The target is a nuclease from Bacillota.

Target sequence: MNEARIEQRLNKKVKEHGGLAIKFVSPGFAGVPDRLVLFNGSKIAFAELKAPAKKLRLLQQKRKKQLEELGFKVYKIDSYEAVDRMLEEMVT

Starting minibinder: NNNELDKATPAARAEIKARVERIAVRLKAVHEALPDDELVQFLVRALGEVEEDVDRSDNARDLRNYLTVIEVILAGLERKVARDQ

Co-folded model of the target and the binder:
Amino acid sequence: MNEARIEQRLNKKVKEHGGLAIKFVSPGFAGVPDRLVLFNGSKIAFAELKAPAKKLRLLQQKRKKQLEELGFKVYKIDSYEAVDRMLEEMVT
Amino acid sequence: NNNELDKATPAARAEIKARVERIAVRLKAVHEALPDDELVQFLVRALGEVEEDVDRSDNARDLRNYLTVIEVILAGLERKVARDQ
Repeated sequence: MNEARIEQRLNKKVKEHGGLAIKFVSPGFAGVPDRLVLFNGSKIAFAELKAPAKKLRLLQQKRKKQLEELGFKVYKIDSYEAVDRMLEEMVT
Repeated sequence: NNNELDKATPAARAEIKARVERIAVRLKAVHEALPDDELVQFLVRALGEVEEDVDRSDNARDLRNYLTVIEVILAGLERKVARDQ
């Protein structure tokens, strides 16, 4: 299992549920999660894709906490199961 | 020709610039309320990066995505300002 396969599942499953997964490509987003996931009903979450067993770097952890303090959900997506859990929470 | 939709045409650049200006107005108000907030300072820099890149980048989709993320975080900060009054 690698990050590219996890990314493919995320994009596929989000689209199947009528959502949009936006990838960031700008270097100016140091530590910010690299995906924004949007669903109908104004449901929004950030997602950080990681290879299995990879941990969030210190700056990524700081940004996650800052976003959570603003009321956003921030998911670490490191497996197919993590994708599925996010979707269950966001779509239901 | 579908590749043309991702390119930064003059029309796409104008639309992005207009969006930057609308976001800048909102961000100014938040920045005045939270001048030392690290996320606010980050958004000021990020919006400046889009403004700098709009005439140099050939990828309009990436610029639009960046603006969407800026707007999402900005909305969260606006809610924080409203709560803290």

The structures and binding effects described here are computed predictions, not measurements.

## Step 1: E38D and Y66K

Binder E38, in helix 3, forms salt bridges with target K62 and R63 and a hydrogen bond to Q66. Binder Y66, in helix 4, hydrogen-bonds to target S26 and rests against F29. With E38D and Y66K, predicted binding is far tighter, and this design becomes the running best.

D38 keeps the polar contacts and also packs against target K62, while K66 retains only the F29 contact. Binder R45 now lies near the like-charged target R63. The shorter acid may fit this basic patch better, although either mutation could account for the gain.

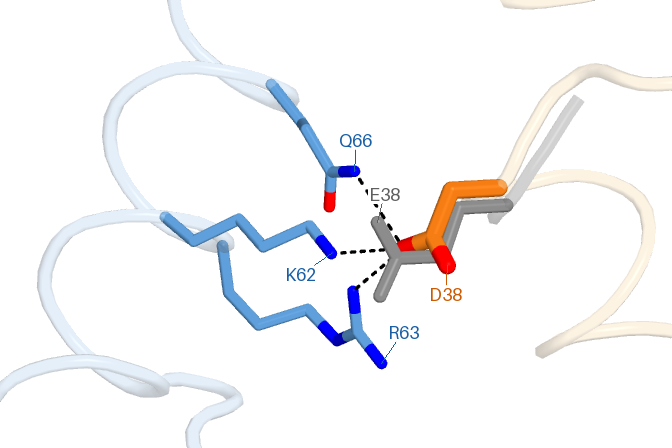
E38D beside target K62, R63 and Q66, with the old side chain gray, the new one orange and target residues blue. Dashes in these pictures mark polar contacts in a single prediction; some don't hold up in repeat predictions, and the text doesn't count them.

## Step 2: V72R and G76M

In helix 4, V72 nestles among target L36, I44, F46 and F72, while G76 grazes target L70 and F72. Binding with V72R and G76M is predicted to worsen sharply.

No reliable bound arrangement emerges. A plausible cause is the cost of burying arginine's charge among hydrophobic side chains.

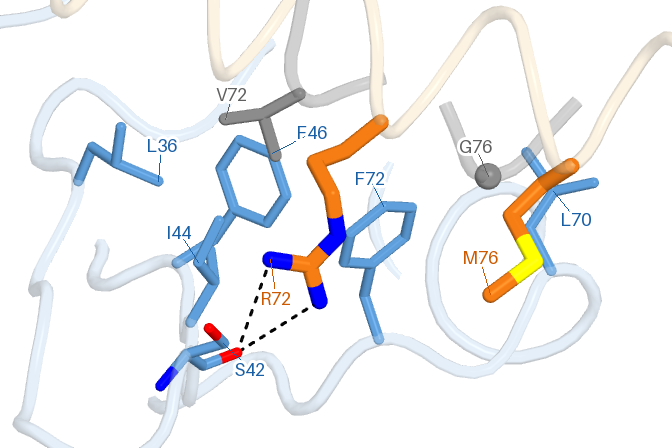
V72R and G76M with target L36, I44, F46, L70 and F72.

## Step 3: N65E and I70R

Also in helix 4, N65 touches target I22 and hydrogen-bonds to the K23 backbone, while I70 meets target F29. The N65E/I70R form is expected to perform far worse than the running best.

E65 contacts target L20 instead, R70 finds no stable partner, and binder K66 and V69 lose F29. Losing both the backbone bond and this hydrophobic packing probably contributes.

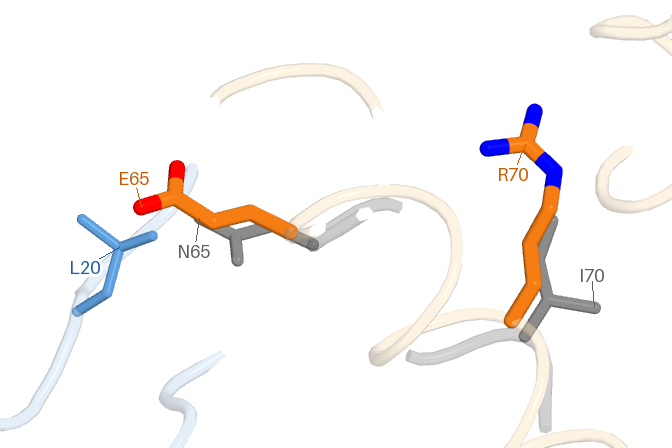
N65E and I70R near target L20, with the old binder overlaid on the new pose.

## Step 4: D38N and I70Q

D38 pairs with target K62 and R63, and I70 lies against target F29. With D38N and I70Q, the prediction is a much looser complex.

The binder cannot be placed with confidence. Asparagine lacks the charge for salt bridges, and glutamine is a polar partner for a phenyl ring, so both may be unfavorable.

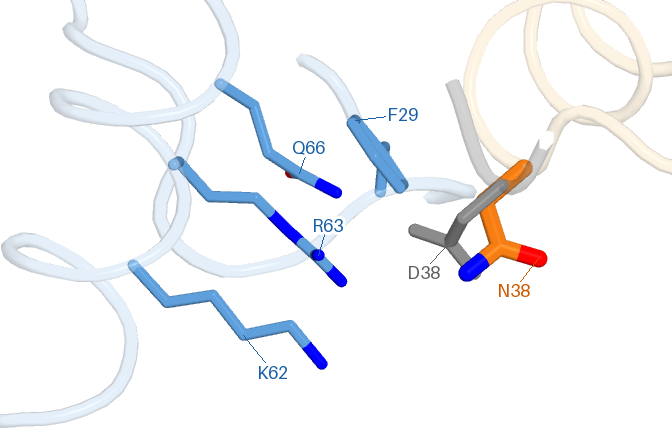
D38N with target F29, K62, R63 and Q66.

## Step 5: N65Q and K66W

N65 bonds to the backbone of target K23, and K66 touches target F29. Modelled binding with N65Q and K66W deteriorates greatly.

Q65 keeps the target I22 contact but loses the hydrogen bond, perhaps because its amide reaches too far. W66 gains a backbone bond to target V25 and packs against V25 and S26. New contacts thus need not mean a better interface.

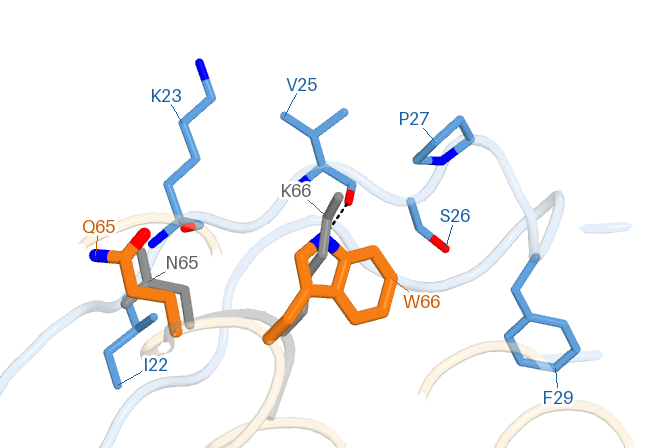
N65Q and K66W with target I22, K23, V25, S26 and F29.

## Step 6: N65G and I73M

N65 adjoins target I22 and K23, while I73, in helix 4, fits against target F46 and L67. The N65G/I73M form is predicted to fall far below the running best.

M73 keeps both partners, whereas G65 only brushes I22. Glycine removes the bonding amide and tends to destabilize helices, a likely cost, though methionine's flexibility may also matter.

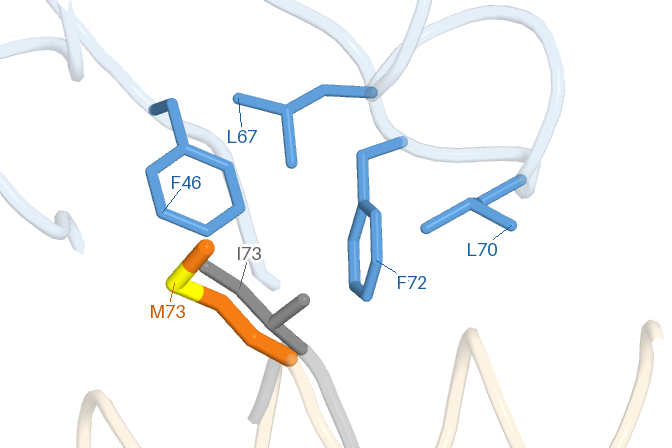
I73M with target F46, L67, L70 and F72.

## Step 7: K66G and V72I

K66 meets target F29, and V72 occupies the pocket formed by target L36, I44, F46 and F72. With K66G and V72I, the computed association is much looser.

G66 scarcely reaches F29, I72 loses I44 and F46, and binder V69 loses L36. The pocket may not accommodate even one extra carbon, and glycine may weaken the helix.

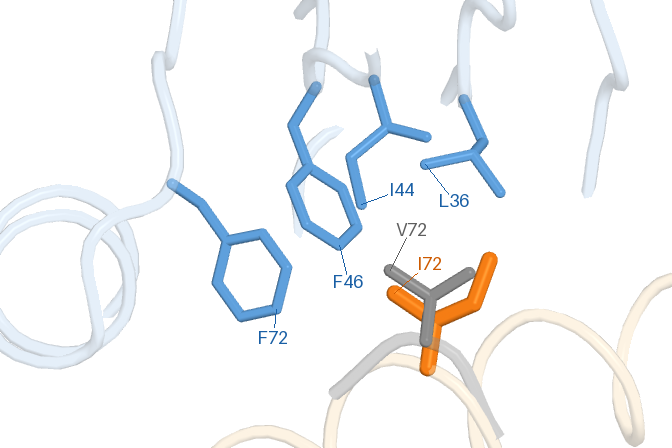
V72I with target L36, I44, F46 and F72.

## Step 8: D38M and R45M

In helix 3, D38 attracts target K62 and R63, while R45 places a positive charge near R63. Binding with D38M and R45M is expected to worsen greatly.

No dependable pose results. Any relief of repulsion at position 45 is probably outweighed by removing the acid at 38.

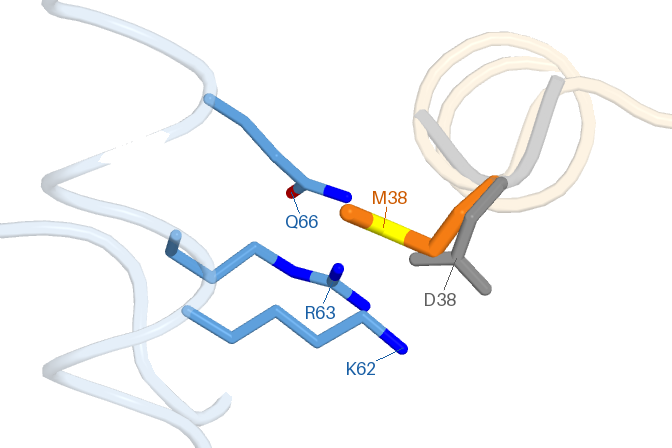
D38M with target K62, R63 and Q66, with the variant overlaid on the earlier design's pose.

## Step 9: D62S and V72L

Binder D62, in helix 4, has no consistent target partner, while V72 sits in the hydrophobic pocket. The D62S/V72L form is predicted to perform much worse than the running best.

S62 remains unengaged. L72 loses target F46 and F72, and binder V69 again loses target L36. As in step 7, shape appears to matter alongside hydrophobicity.

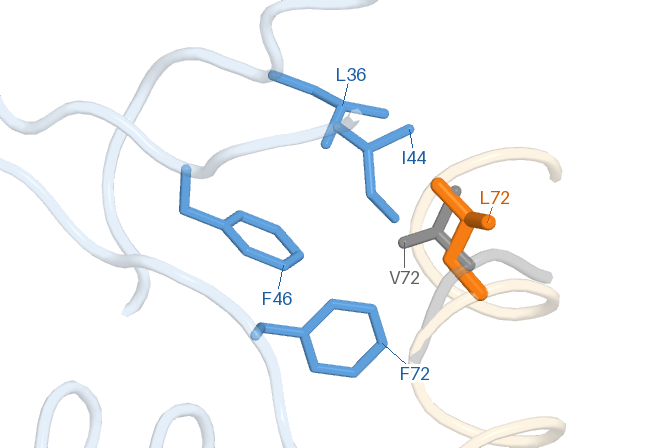
V72L with target L36, I44, F46 and F72.

## Step 10: D38R and F42Y

D38 bridges to target K62 and R63, and its helix 3 neighbor F42 contacts target F29, V32 and R63. D38R with F42Y gives far looser predicted binding.

The bound geometry is uncertain. Arginine would face two positive residues, making repulsion a reasonable explanation, but tyrosine's effect cannot be separated.

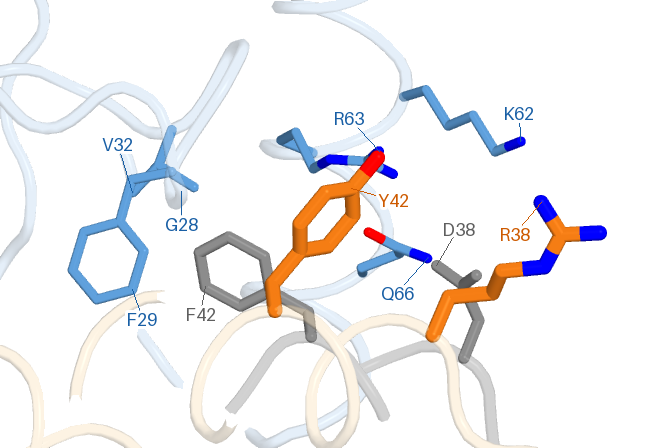
D38R and F42Y with target F29, V32, K62, R63 and Q66.

## Step 11: N65L and K66Q

N65 engages target I22 and K23, and K66 leans on target F29. Computed binding with N65L and K66Q worsens.

Binder Q66 keeps F29 and adds a hydrogen bond to target S26. L65 still touches I22, but its side chain cannot bond to K23, and binder V69 loses target L36. These losses seem to exceed the gain.

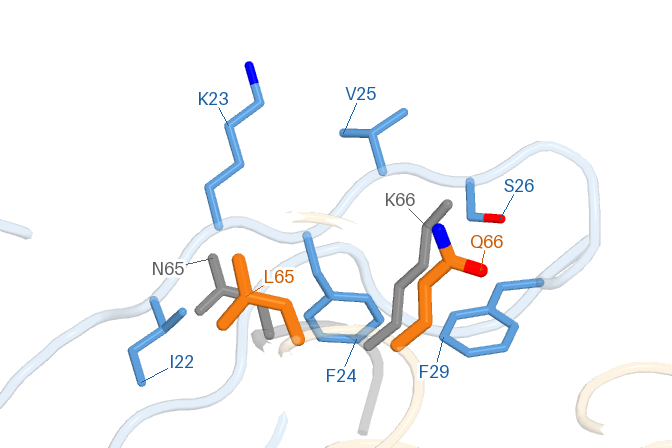
N65L and K66Q with target I22, K23, S26 and F29.

## Step 12: N65L and R79T

N65 supplies the bond to target K23, while R79, late in helix 4, skims target L70 and F72. The N65L/R79T form is expected to fare far worse than the running best.

L65 contacts target I22 and F24, T79 makes no lasting contact, and binder V69 loses target L36. The missing backbone bond is again a suspect, but the contacts do not clearly explain the steeper decline than in step 11.

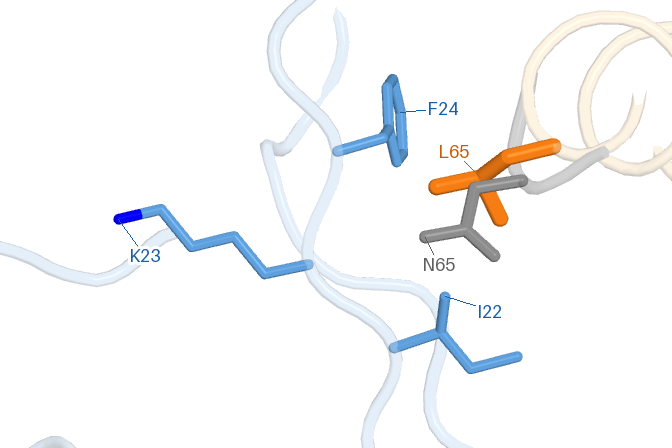
N65L with target I22, K23 and F24.

## Step 13: K66T and I70L

Both K66 and I70 rest on target F29. With K66T and I70L, the modelled complex is looser than the running best.

L70 retains F29, while T66 only grazes target V25 and S26. The contacts offer no clear cause, though threonine's poor helix propensity may contribute.

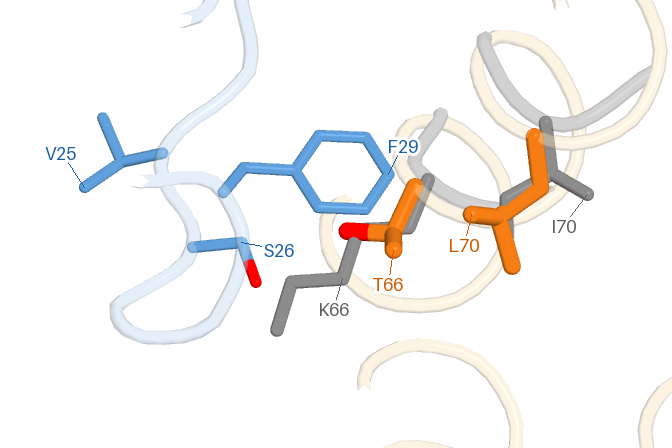
K66T and I70L with target V25, S26 and F29.

## Step 14: F42A and K66A

F42 lies against target F29, V32 and R63, and K66 also touches F29. Binding with F42A and K66A is predicted to improve, and both mutations join the running best.

The alanines make only faint contacts, but binder L43 now reaches target F29. Smaller side chains may let that ring settle between the helices, although neither mutation is tested alone.

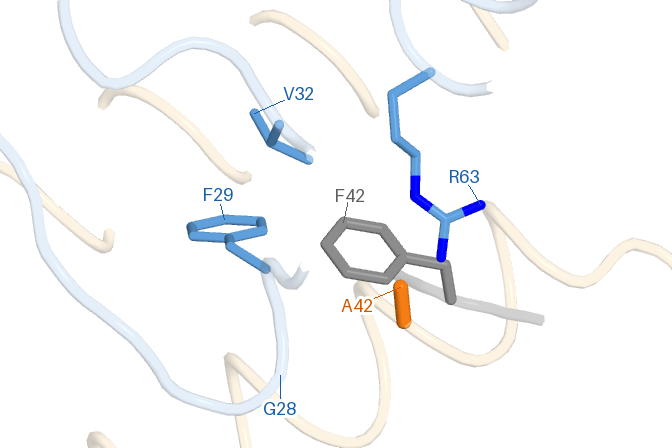
F42A with target G28, F29, V32 and R63.

## Step 15: E49Q and T68W

E49, in helix 3, hydrogen-bonds to target S26 and the G28 backbone and touches P27. T68, in helix 4, meets target I22. The E49Q/T68W form is predicted to perform worse than the new running best.

W68 adds contacts with target L36 and L38, but Q49 merely rests against G28. The lost hydrogen bonds to this loop may be worth more than the added packing.

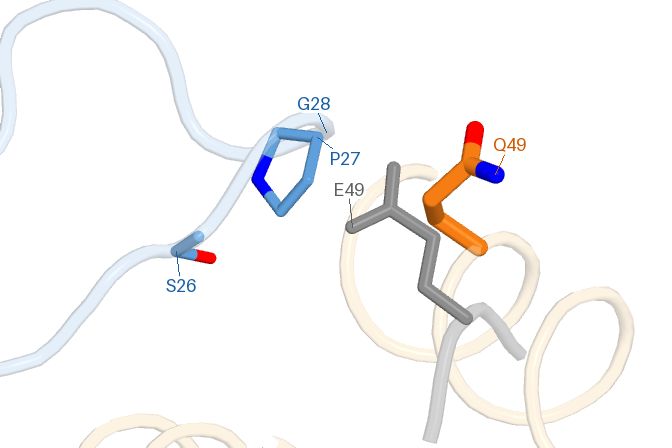
E49Q with target S26, P27 and G28.

## Step 16: I70N and I73W

I70 contacts target F29, and I73 now touches target F29, F46 and L67. With I70N and I73W, expected binding is much looser.

N70 only brushes target F24, while W73 keeps its partners and adds target V32. Lost hydrophobic packing at 70, crowding at 73, or both could be responsible.

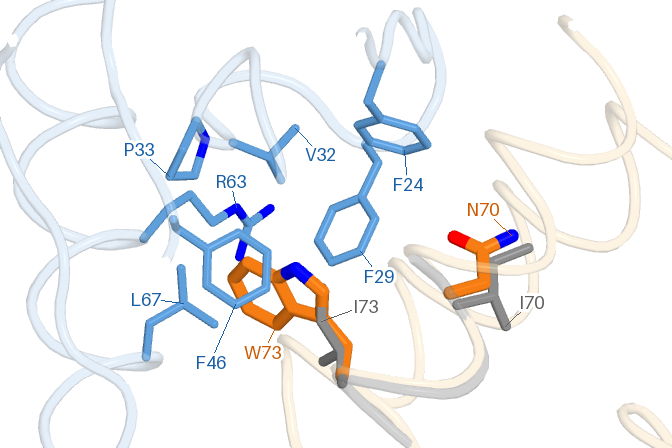
I70N and I73W with target F24, F29, V32, F46 and L67.

## What the predictions favor

The best design carries E38D, F42A and Y66A relative to the start. Its interface is confidently modelled, and its predicted binding is far better than the starting design's.

Final sequence: NNNELDKATPAARAEIKARVERIAVRLKAVHEALPDDDLVQALVRALGEVEEDVDRSDNARDLRNALTVIEVILAGLERKVARDQ

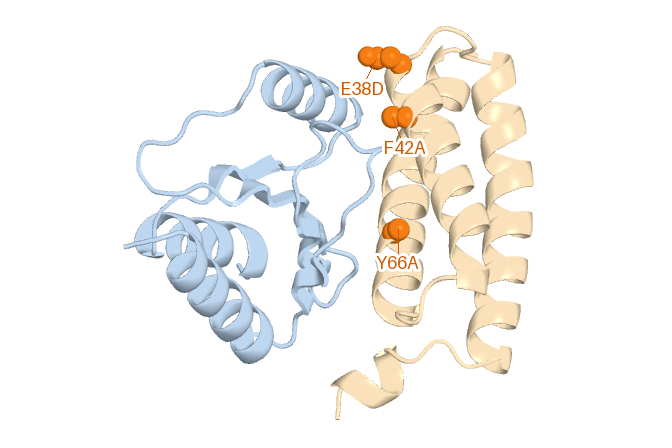
The final complex, with the target pale blue, the binder pale orange and side chains that differ from the start as orange spheres.

Because every step pairs mutations, preferences at single positions are inferences. The predictions favor a compact hydrophobic face on binder helix 4: V69 against target F24, F29 and L36, I70 against F29, V72 in the L36/I44/F46/F72 pocket, and I73 against F29, F46 and L67. Binder L43 and A46 also cover target F29, with small residues favored at 42 and 66.

Around this core, they favor three polar anchors: aspartate at 38 for target K62 and R63, glutamate at 49 for the target's S26–G28 loop, and asparagine at 65 for the target K23 backbone. They disfavor neutralizing or reversing the charge at 38, replacing the other anchors, putting polar residues at 70, enlarging 72 or 73, and introducing glycine at 65 or 66.